Student: The target is a luciferase domain-containing protein from Bacteroidota.

Its sequence is: MKLEEKGPIQPPPVLTGPGQQTAAAVRSWPAVIAATHWDLFDRARVDGADFYVGEAELGHIHLNGEVHLAATRALGVPLVQQGLASPLPYGAQRGDWVSFRIRTDADAAHATWLFQLNYDRLRGVPLEALTAQLQAGRRR

The starting binder is: MKKLKVVLTSFSDGSFQIEVFNSKGKLIGKYNIPKAKTNRETQDNFVEAVKEVLKKLTPEGQEILKEAAEIIVEGSESGELVTLEADLPAKEQ

Co-folded model of the target and the binder:
């Protein structure tokens, strides 16, 4: 969904846990737009930080540290298969979006790596190179 | 503890459906949300229907259903059929 369709475009909140480390890193990358992630059930309520590259959503971090990454099937399926991200909960997983929960500094570092992989995809890195990076990352 | 099974579906035509089953597997609620003029309006109508189901759930069940609803709205952008289901803690009634 386009950023302007979600609600008012406002600066993202400062996250209170290790997730802020990831948010700060991702926000610093060229062409990344960071904004407030609004609650679907109350579009005036802050629920985290959104990250975009142009009109494409990179992913978002919720206030509780839950990451949803807009990975596409080509990256999402192998990320889940190799245990590098979680499937979305509540039934059959399509692989387009993956999840990861940030609870620790080590989780924040891993989440930054997940965002970097998807950022590289949106910046035009070929799938072959992304696949190689993903397979090298399984050892983390 | 009472539970309801809630099934959320997004269709390739941009419509949504919510189905609610009791613990014996009987369908006790069904909401069809047709595609509106805009994606935002369709999503708002879907959210209003989800709110009717939230009234039947404990706070724990409500939190889970809200998360599932966000996920299916995200997944609906692909244009493929998406189905999510969960057994949710429900109020005694």
């Amino acid at each position: 969904m386009k950023l302007e369709e979600k609600g008012p475009i406002q600066p993202p909140p400062v996250l209170t846990g290790p997730g802020q480390q990831t948010a700060a890193a991702v926000r610093s990358w060229p062409a990344v737009i960071a904004a407030t992630h609004w609650d679907l059930f109350d579009r005036a309520r802050v629920d985290g930080a959104d990250f975009y590259v142009g009109e494409a959503e990179l992913g978002h971090i919720h206030l509780n540290g839950e990451v949803h990454l807009a990975a596409t099937r080509a990256l999402g399926v192998p990320l889940v298969q190799q245990g590098l991200a979680s499937p979305l909960p509540y039934g059959a997983q399509r692989g387009d979006w993956v999840s990861f929960r940030i609870r620790t500094d080590a989780d924040a570092a891993h989440a930054t790596w997940l965002f970097q992989l998807n950022y590289d995809r949106l910046r035009g890195v070929p799938l072959e190179a992304l696949t190689a990076q993903l397979q090298a990352g399984r050892r983390r | 503890m009472k539970k309801l099974k809630v099934v959320l579906t997004s269709f390739s035509d941009g419509s949504f459906q919510i189905e609610v089953f009791n613990s014996k597997g009987k369908l006790i609620g069904k909401y069809n949300i047709p595609k509106a003029k805009t994606n935002r309006e369709t999503q708002d109508n879907f959210v209003e229907a989800v709110k009717e189901v939230l009234k039947k759930l404990t706070p724990e069940g409500q939190e889970i259903l809200k998360e599932a609803a966000e996920i299916i709205v995200e997944g609906s952008e692909s244009g493929e059929l998406v189905t999510l289901e969960a057994d949710l803690p429900a109020k005694e009634q």

Tutor: Every structure and outcome we discuss is a computational prediction, not a measurement.

Student: For the first trial, is V47I/E70I bad news for binding?

Tutor: Yes, predicted binding suffers, so the start remains the parent sequence. In the binder's first helix, Ile47 rests against target Leu40 and Phe41, just as valine does. In the second helix, Ile70 removes a negative charge near target Asp47 and touches target Leu40. That sounds helpful, so the contacts don't explain the loss, and neither substitution can be blamed alone.

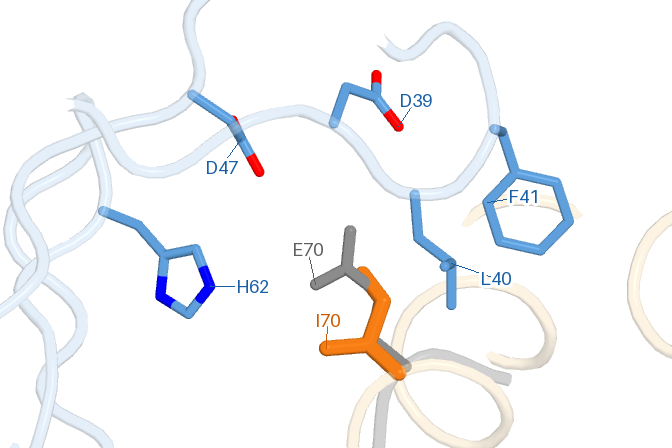
E70I, with the old side chain in gray, the new one in orange, and target residues including Leu40 and Asp47 in blue. Throughout, dashed lines are the polar contacts of just the one model drawn; only those that persist from model to model count as bonds in the text.

Student: How would you classify E48A/E74L: affinity-enhancing, affinity-reducing or neutral?

Tutor: Affinity-enhancing in the prediction, and it becomes the parent sequence. Binder position 48, in the first helix, has no lasting target contact as either residue. On the second helix, Glu74 hydrogen-bonds to target His60 and leans on Trp97, while Leu74 gives up that bond and lies against target Met1 and Trp97. Binder Lys51 also gains a hydrogen bond to the backbone of target Phe41. The substitutions arrive together, so the credit stays with the pair.

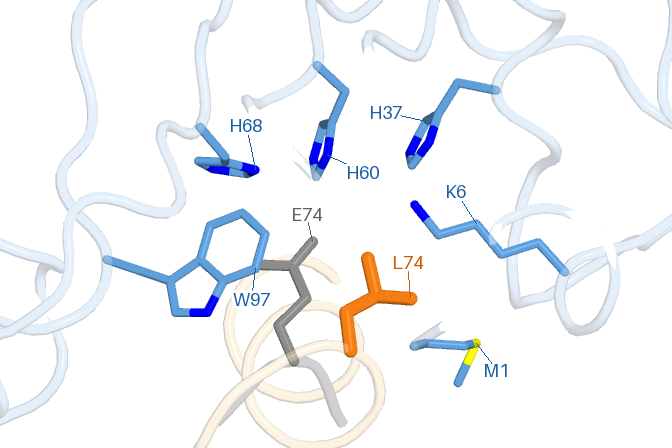
E74L among target Met1, His60, His68 and Trp97.

Student: Would you keep A68M/E92N or drop it?

Tutor: Keep it as the new parent sequence; modelled binding improves. In the second helix, Met68 sits against target Tyr90 as alanine does, though without alanine's backbone hydrogen bond. Binder loop position 92 stays free of the target. The binder also shifts, taking its Glu67 away from the like charge of target Glu66. Methionine's longer side chain may cover the tyrosine ring better, but this trial doesn't isolate it.

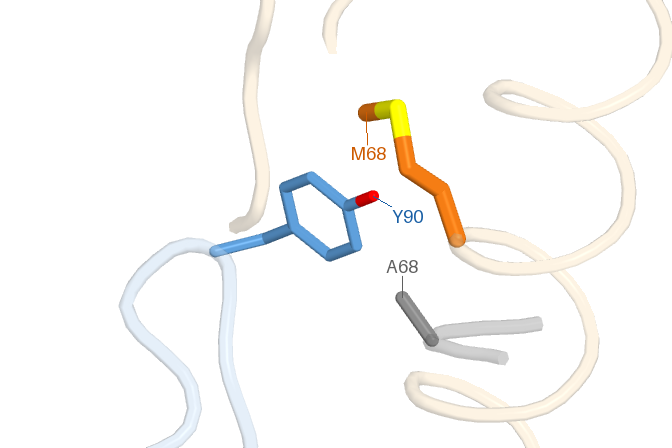
A68M beside target Tyr90.

Student: Is L74E/P89E bad news for binding?

Tutor: No, the predicted news is neutral, and the parent sequence stays. Glu74 preserves leucine's contacts with target His68 and Trp97 and adds hydrogen bonds to target His60 and His68. Binder position 89, on strand 4, makes no stable contact either way. Those bonds may repay the cost of tucking a charge into the interface, so position 74 doesn't seem to require a hydrophobic residue.

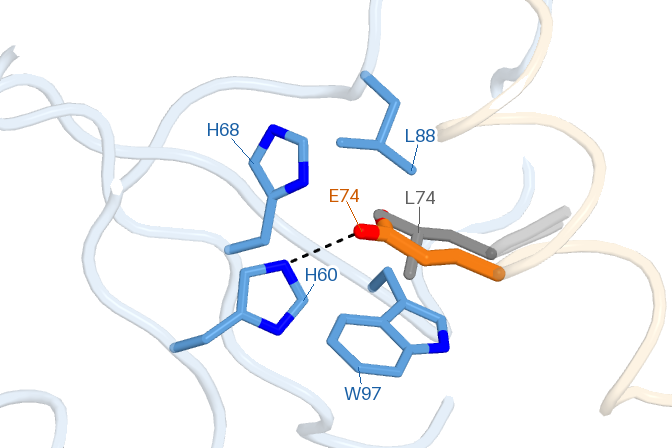
L74E with target His60, His68, Leu88 and Trp97.

Student: Does L74H count as enhancing, reducing or neutral?

Tutor: Strongly affinity-reducing, as computed, so Leu74 stays. His74 hydrogen-bonds to target His68 and still touches Trp97, but it loses leucine's packing against the former and its backbone hydrogen bond to the latter. A rigid ring may fit here less readily than leucine or glutamate.

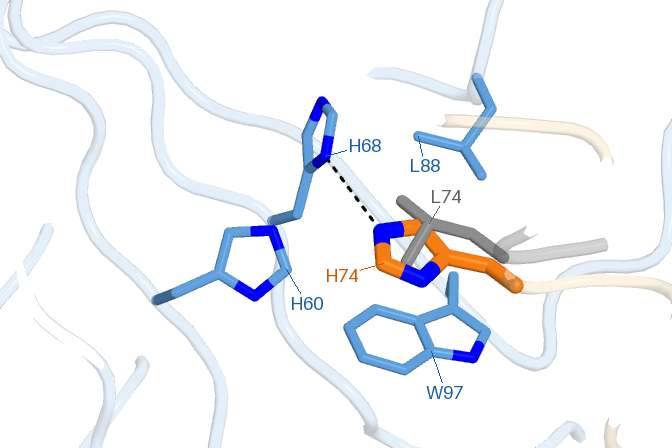
L74H near target His60, His68, Leu88 and Trp97.

Student: Keep or drop I71F/L81A?

Tutor: Drop it; binding is predicted to weaken. Ile71, in the second helix, nestles against target Leu88 and Pro89, and Phe71 reaches target His68 and Tyr90 as well. Binder loop position 81 retains its backbone hydrogen bond to target Arg94, while binder Arg40 loses its bond to the backbone of target Glu5. The ring may crowd the interface, or alanine may support the loop less well. Touching more residues doesn't guarantee a better fit.

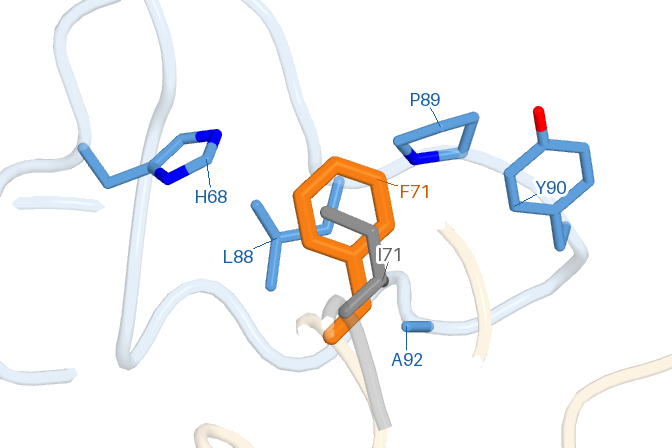
I71F with target His68, Leu88, Pro89 and Tyr90.

Student: Frankly, is V47W bad news?

Tutor: Yes, predicted binding suffers badly, and Val47 stays. Valine touches both Leu40 and Phe41 of the target, whereas tryptophan touches only Phe41. Along the same helix, binder Val50 comes off target Phe41, and binder Gln43 loses a hydrogen bond to target Arg43. The bulky ring probably keeps the first helix from seating closely.

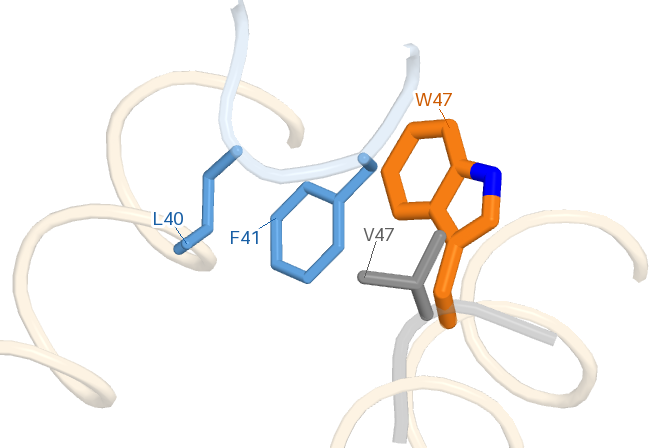
V47W beside target Leu40 and Phe41.

Student: Which affinity class does A49S fall into?

Tutor: Neutral, by the prediction, so the parent sequence is unchanged. Position 49 is in the binder's first helix, but neither alanine nor serine holds a contact with the target, which presumably leaves the added hydroxyl little to affect.

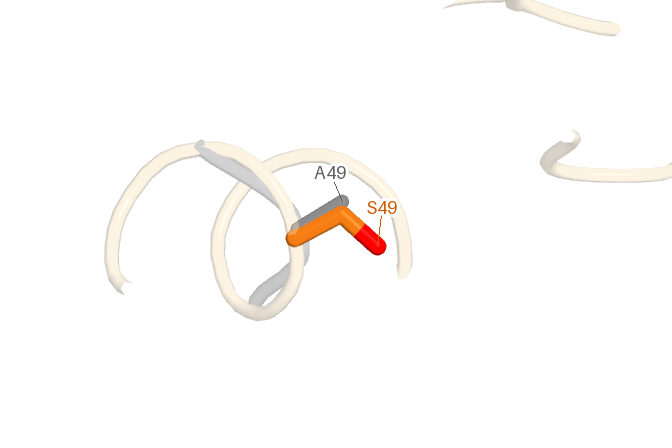
A49S, with no target residue near enough to draw.

Student: Would you hold on to I64M/V82Y or let it go?

Tutor: Either way; computed binding hardly shifts, and the parent sequence stands. In the second helix, Ile64 presses on target Tyr90, which Met64 only grazes. On strand 4, Tyr82 keeps valine's contact with target Arg94 and adds Ala92. A loss and a gain may cancel, or both may matter little.

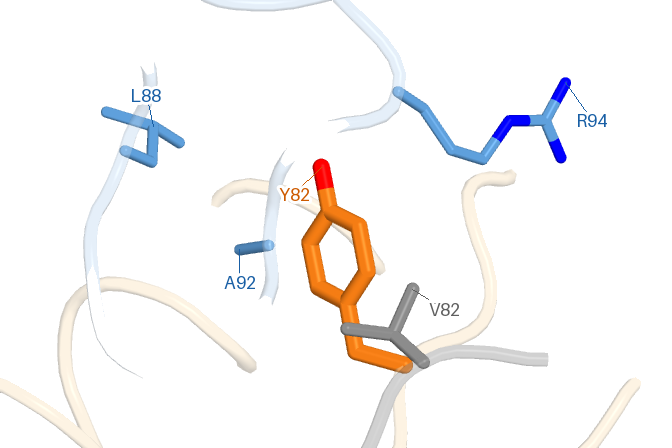
V82Y with target Leu88, Ala92 and Arg94.

Student: Does E67Q/M68A spell trouble for binding?

Tutor: Yes, modelled binding falls, so neither is carried forward. In the second helix, Glu67 both lies against target Tyr90 and hydrogen-bonds to it, while Gln67 has only a backbone hydrogen bond. Ala68 still touches that tyrosine, with less side chain to offer, and the binder shifts position. Thinner coverage of the ring is a plausible cause, though each substitution's share is unknown.

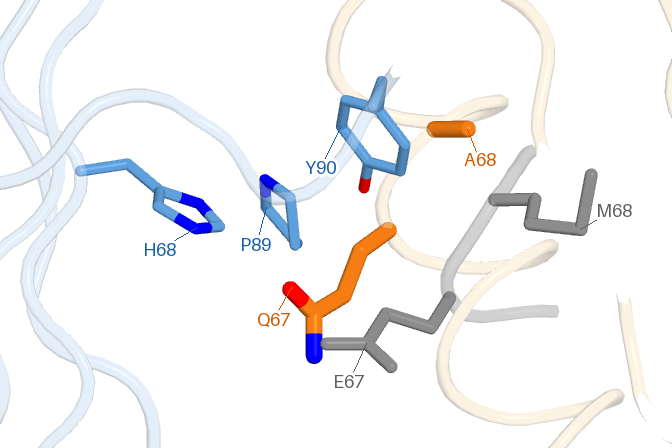
E67Q/M68A near target His68, Pro89 and Tyr90.

Student: Is S78T/V82F enhancing, reducing or neutral?

Tutor: Neutral for predicted affinity, so the parent sequence holds. Ser78, in the second helix, just brushes target Asp96, while Thr78 rests on it and on target Arg94, hydrogen-bonding to the arginine. Phe82, like tyrosine there, adds target Ala92 to valine's contact with Arg94. The contacts don't show why these additions bring no benefit.

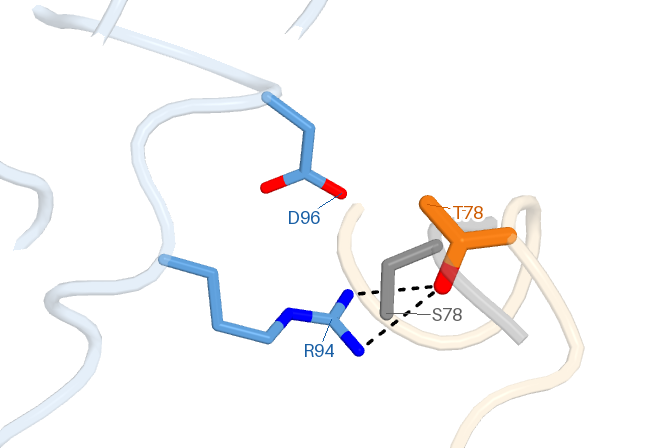
S78T beside target Arg94 and Asp96.

Student: Would you keep L74F or drop it?

Tutor: Drop it; expected binding declines. Phe74 leaves leucine's place beside target His68 and Trp97 and lies against target Met1, Lys6, His37 and Leu40. As with histidine, the likely difficulty is fitting a ring into that spot, even a hydrophobic one.

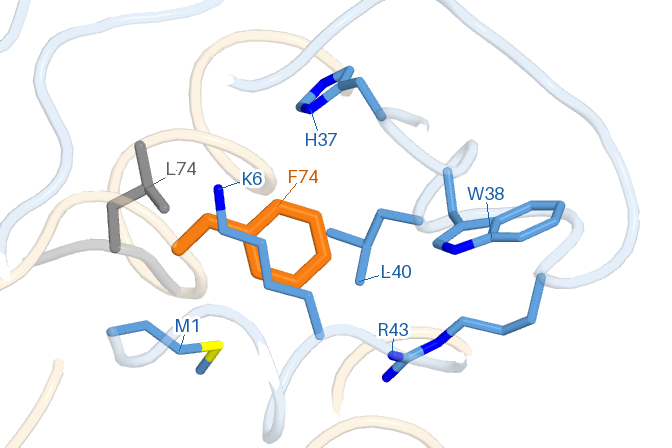
L74F, with the old binder overlaid on the new pose, near target Met1, Lys6, His37 and Leu40.

Student: Is G75L bad news for binding?

Tutor: No, good news: predicted binding rises, and this becomes the parent sequence. Gly75, in the second helix, has no persistent target contact, while Leu75 reaches target Leu88, Ala92 and Trp97. This substitution comes alone, so it earns the credit. It probably covers a hydrophobic patch that glycine leaves open, and it may also steady the helix, since glycine makes a backbone more flexible.

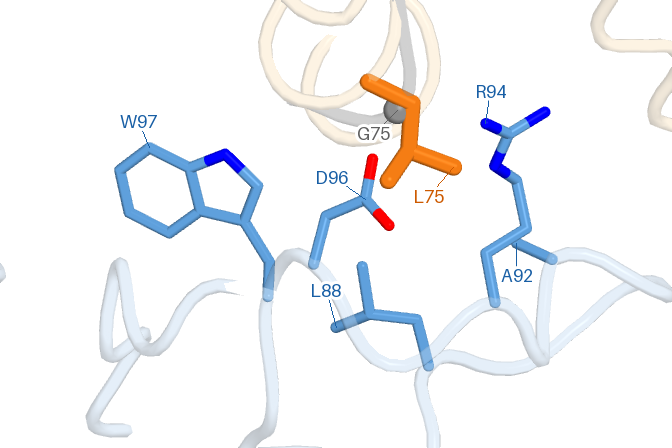
G75L among target Leu88, Ala92, Arg94 and Trp97.

Student: How would you classify E85K?

Tutor: Neutral, as modelled, and Glu85 stays. On strand 4, glutamate and lysine alike only skim target Tyr90. Binder Leu75 picks up contacts with target Arg94, to no evident effect. The charge at binder position 85 seems to matter little.

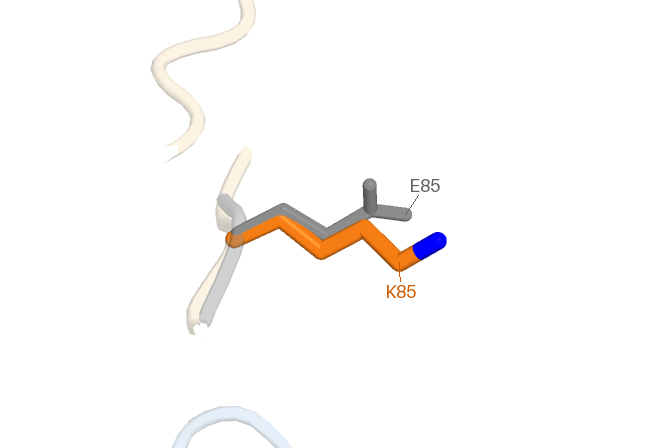
E85K, with no target residue within drawing range.

Student: Keep or drop M68A/L74H?

Tutor: Drop it; computed binding suffers. Ala68 remains against target Tyr90. His74 retains leucine's contacts in this parent sequence, with target His60, His68 and Trp97, and adds hydrogen bonds to them. The contacts alone don't account for the decline, although it agrees with the earlier histidine trial.

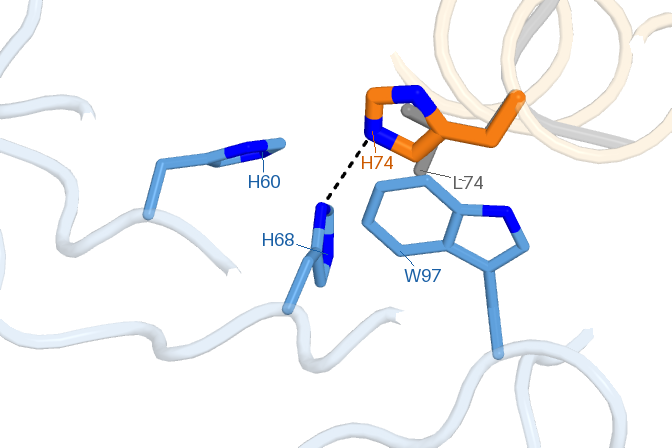
L74H, from the M68A/L74H pair, with target His60, His68 and Trp97.

Student: Plainly put, is R40Q/V47Y bad news?

Tutor: Yes, predicted binding drops sharply, so the parent sequence stays. In the first helix, Gln40 keeps arginine's hydrogen bond to the backbone of target Glu5, but loses both its contact with target Arg43 and the repulsion between them. Tyr47 still touches target Leu40 and Phe41, yet binder Leu54 comes off that phenylalanine and binder Gln43 loses its bond to target Arg43. The resemblance to V47W suggests too much bulk at 47, though R40Q may contribute.

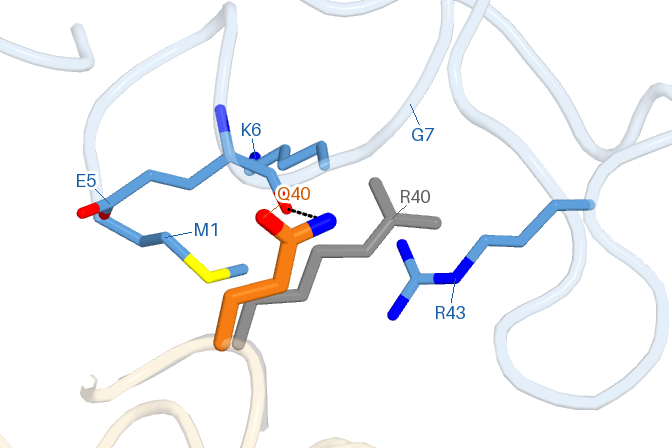
R40Q near target Met1, Glu5 and Arg43.

Student: And L74H alone on this parent sequence: enhancing, reducing or neutral?

Tutor: Affinity-reducing in the prediction, so Leu74 is retained. His74 touches and hydrogen-bonds to target His60 and Trp97, but gives up leucine's contact with target His68. Histidine therefore lowers modelled binding without help from M68A, again suggesting a shape problem that hydrogen bonds don't overcome.

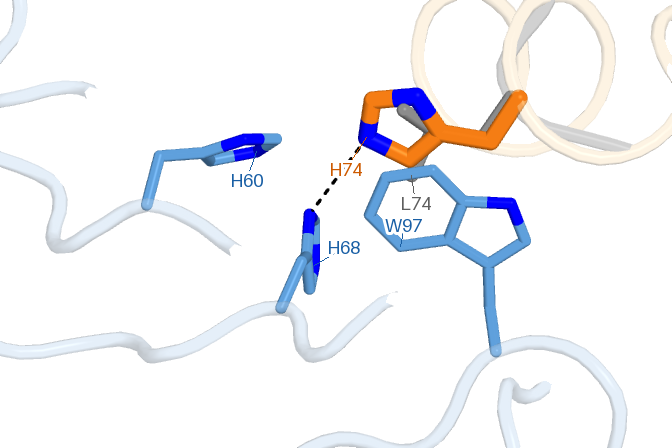
L74H alone, with target His60, His68 and Trp97.

Student: Which design comes out best overall?

Tutor: The one carrying E48A/A68M/E74L/G75L/E92N. It is predicted to bind far better than the start, and its interface is modelled with confidence.

Its sequence is: MKKLKVVLTSFSDGSFQIEVFNSKGKLIGKYNIPKAKTNRETQDNFVAAVKEVLKKLTPEGQEILKEMAEIIVLLSESGELVTLEADLPAKNQ

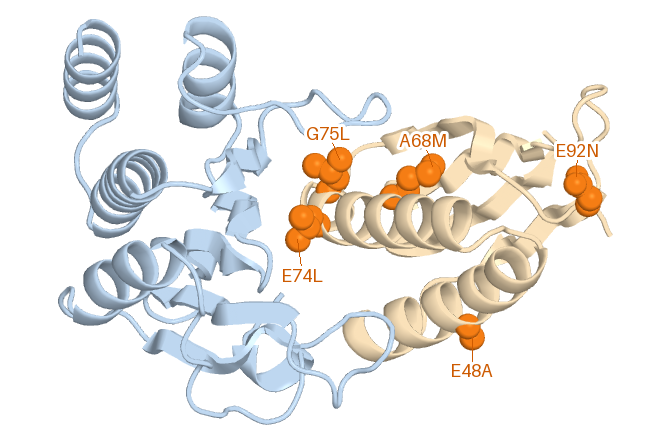
The whole final complex, with the target in pale blue, the binder in pale orange, and side chains that differ from the start as orange spheres.

Student: So what does this target want from a binder?

Tutor: The predictions favor two helices with closely fitted, mostly nonpolar contacts. On the first, binder Val47, Val50, Lys51 and Leu54 gather around target Phe41, while binder Gln43 and Asp44 offer target Arg43 a hydrogen bond and a salt bridge. Position 47 does best as a compact valine, and large aromatic rings there are worth avoiding.

On the second helix, binder Glu67, Met68 and Ile71 cover target Tyr90 and its neighbors. The predictions favor keeping them, though that evidence comes from paired substitutions. The clearest gain is leucine at binder position 75, facing target Leu88, Ala92 and Trp97. At binder position 74, leucine suits the site and glutamate appears tolerated, while histidine and phenylalanine are disfavored.

The substitutions tried at binder positions 49, 64, 78, 82 and 85 leave predicted affinity about level. Overall, the predictions favor covering exposed hydrophobic surface with a side chain of matching size over simply adding bulk or hydrogen bonds.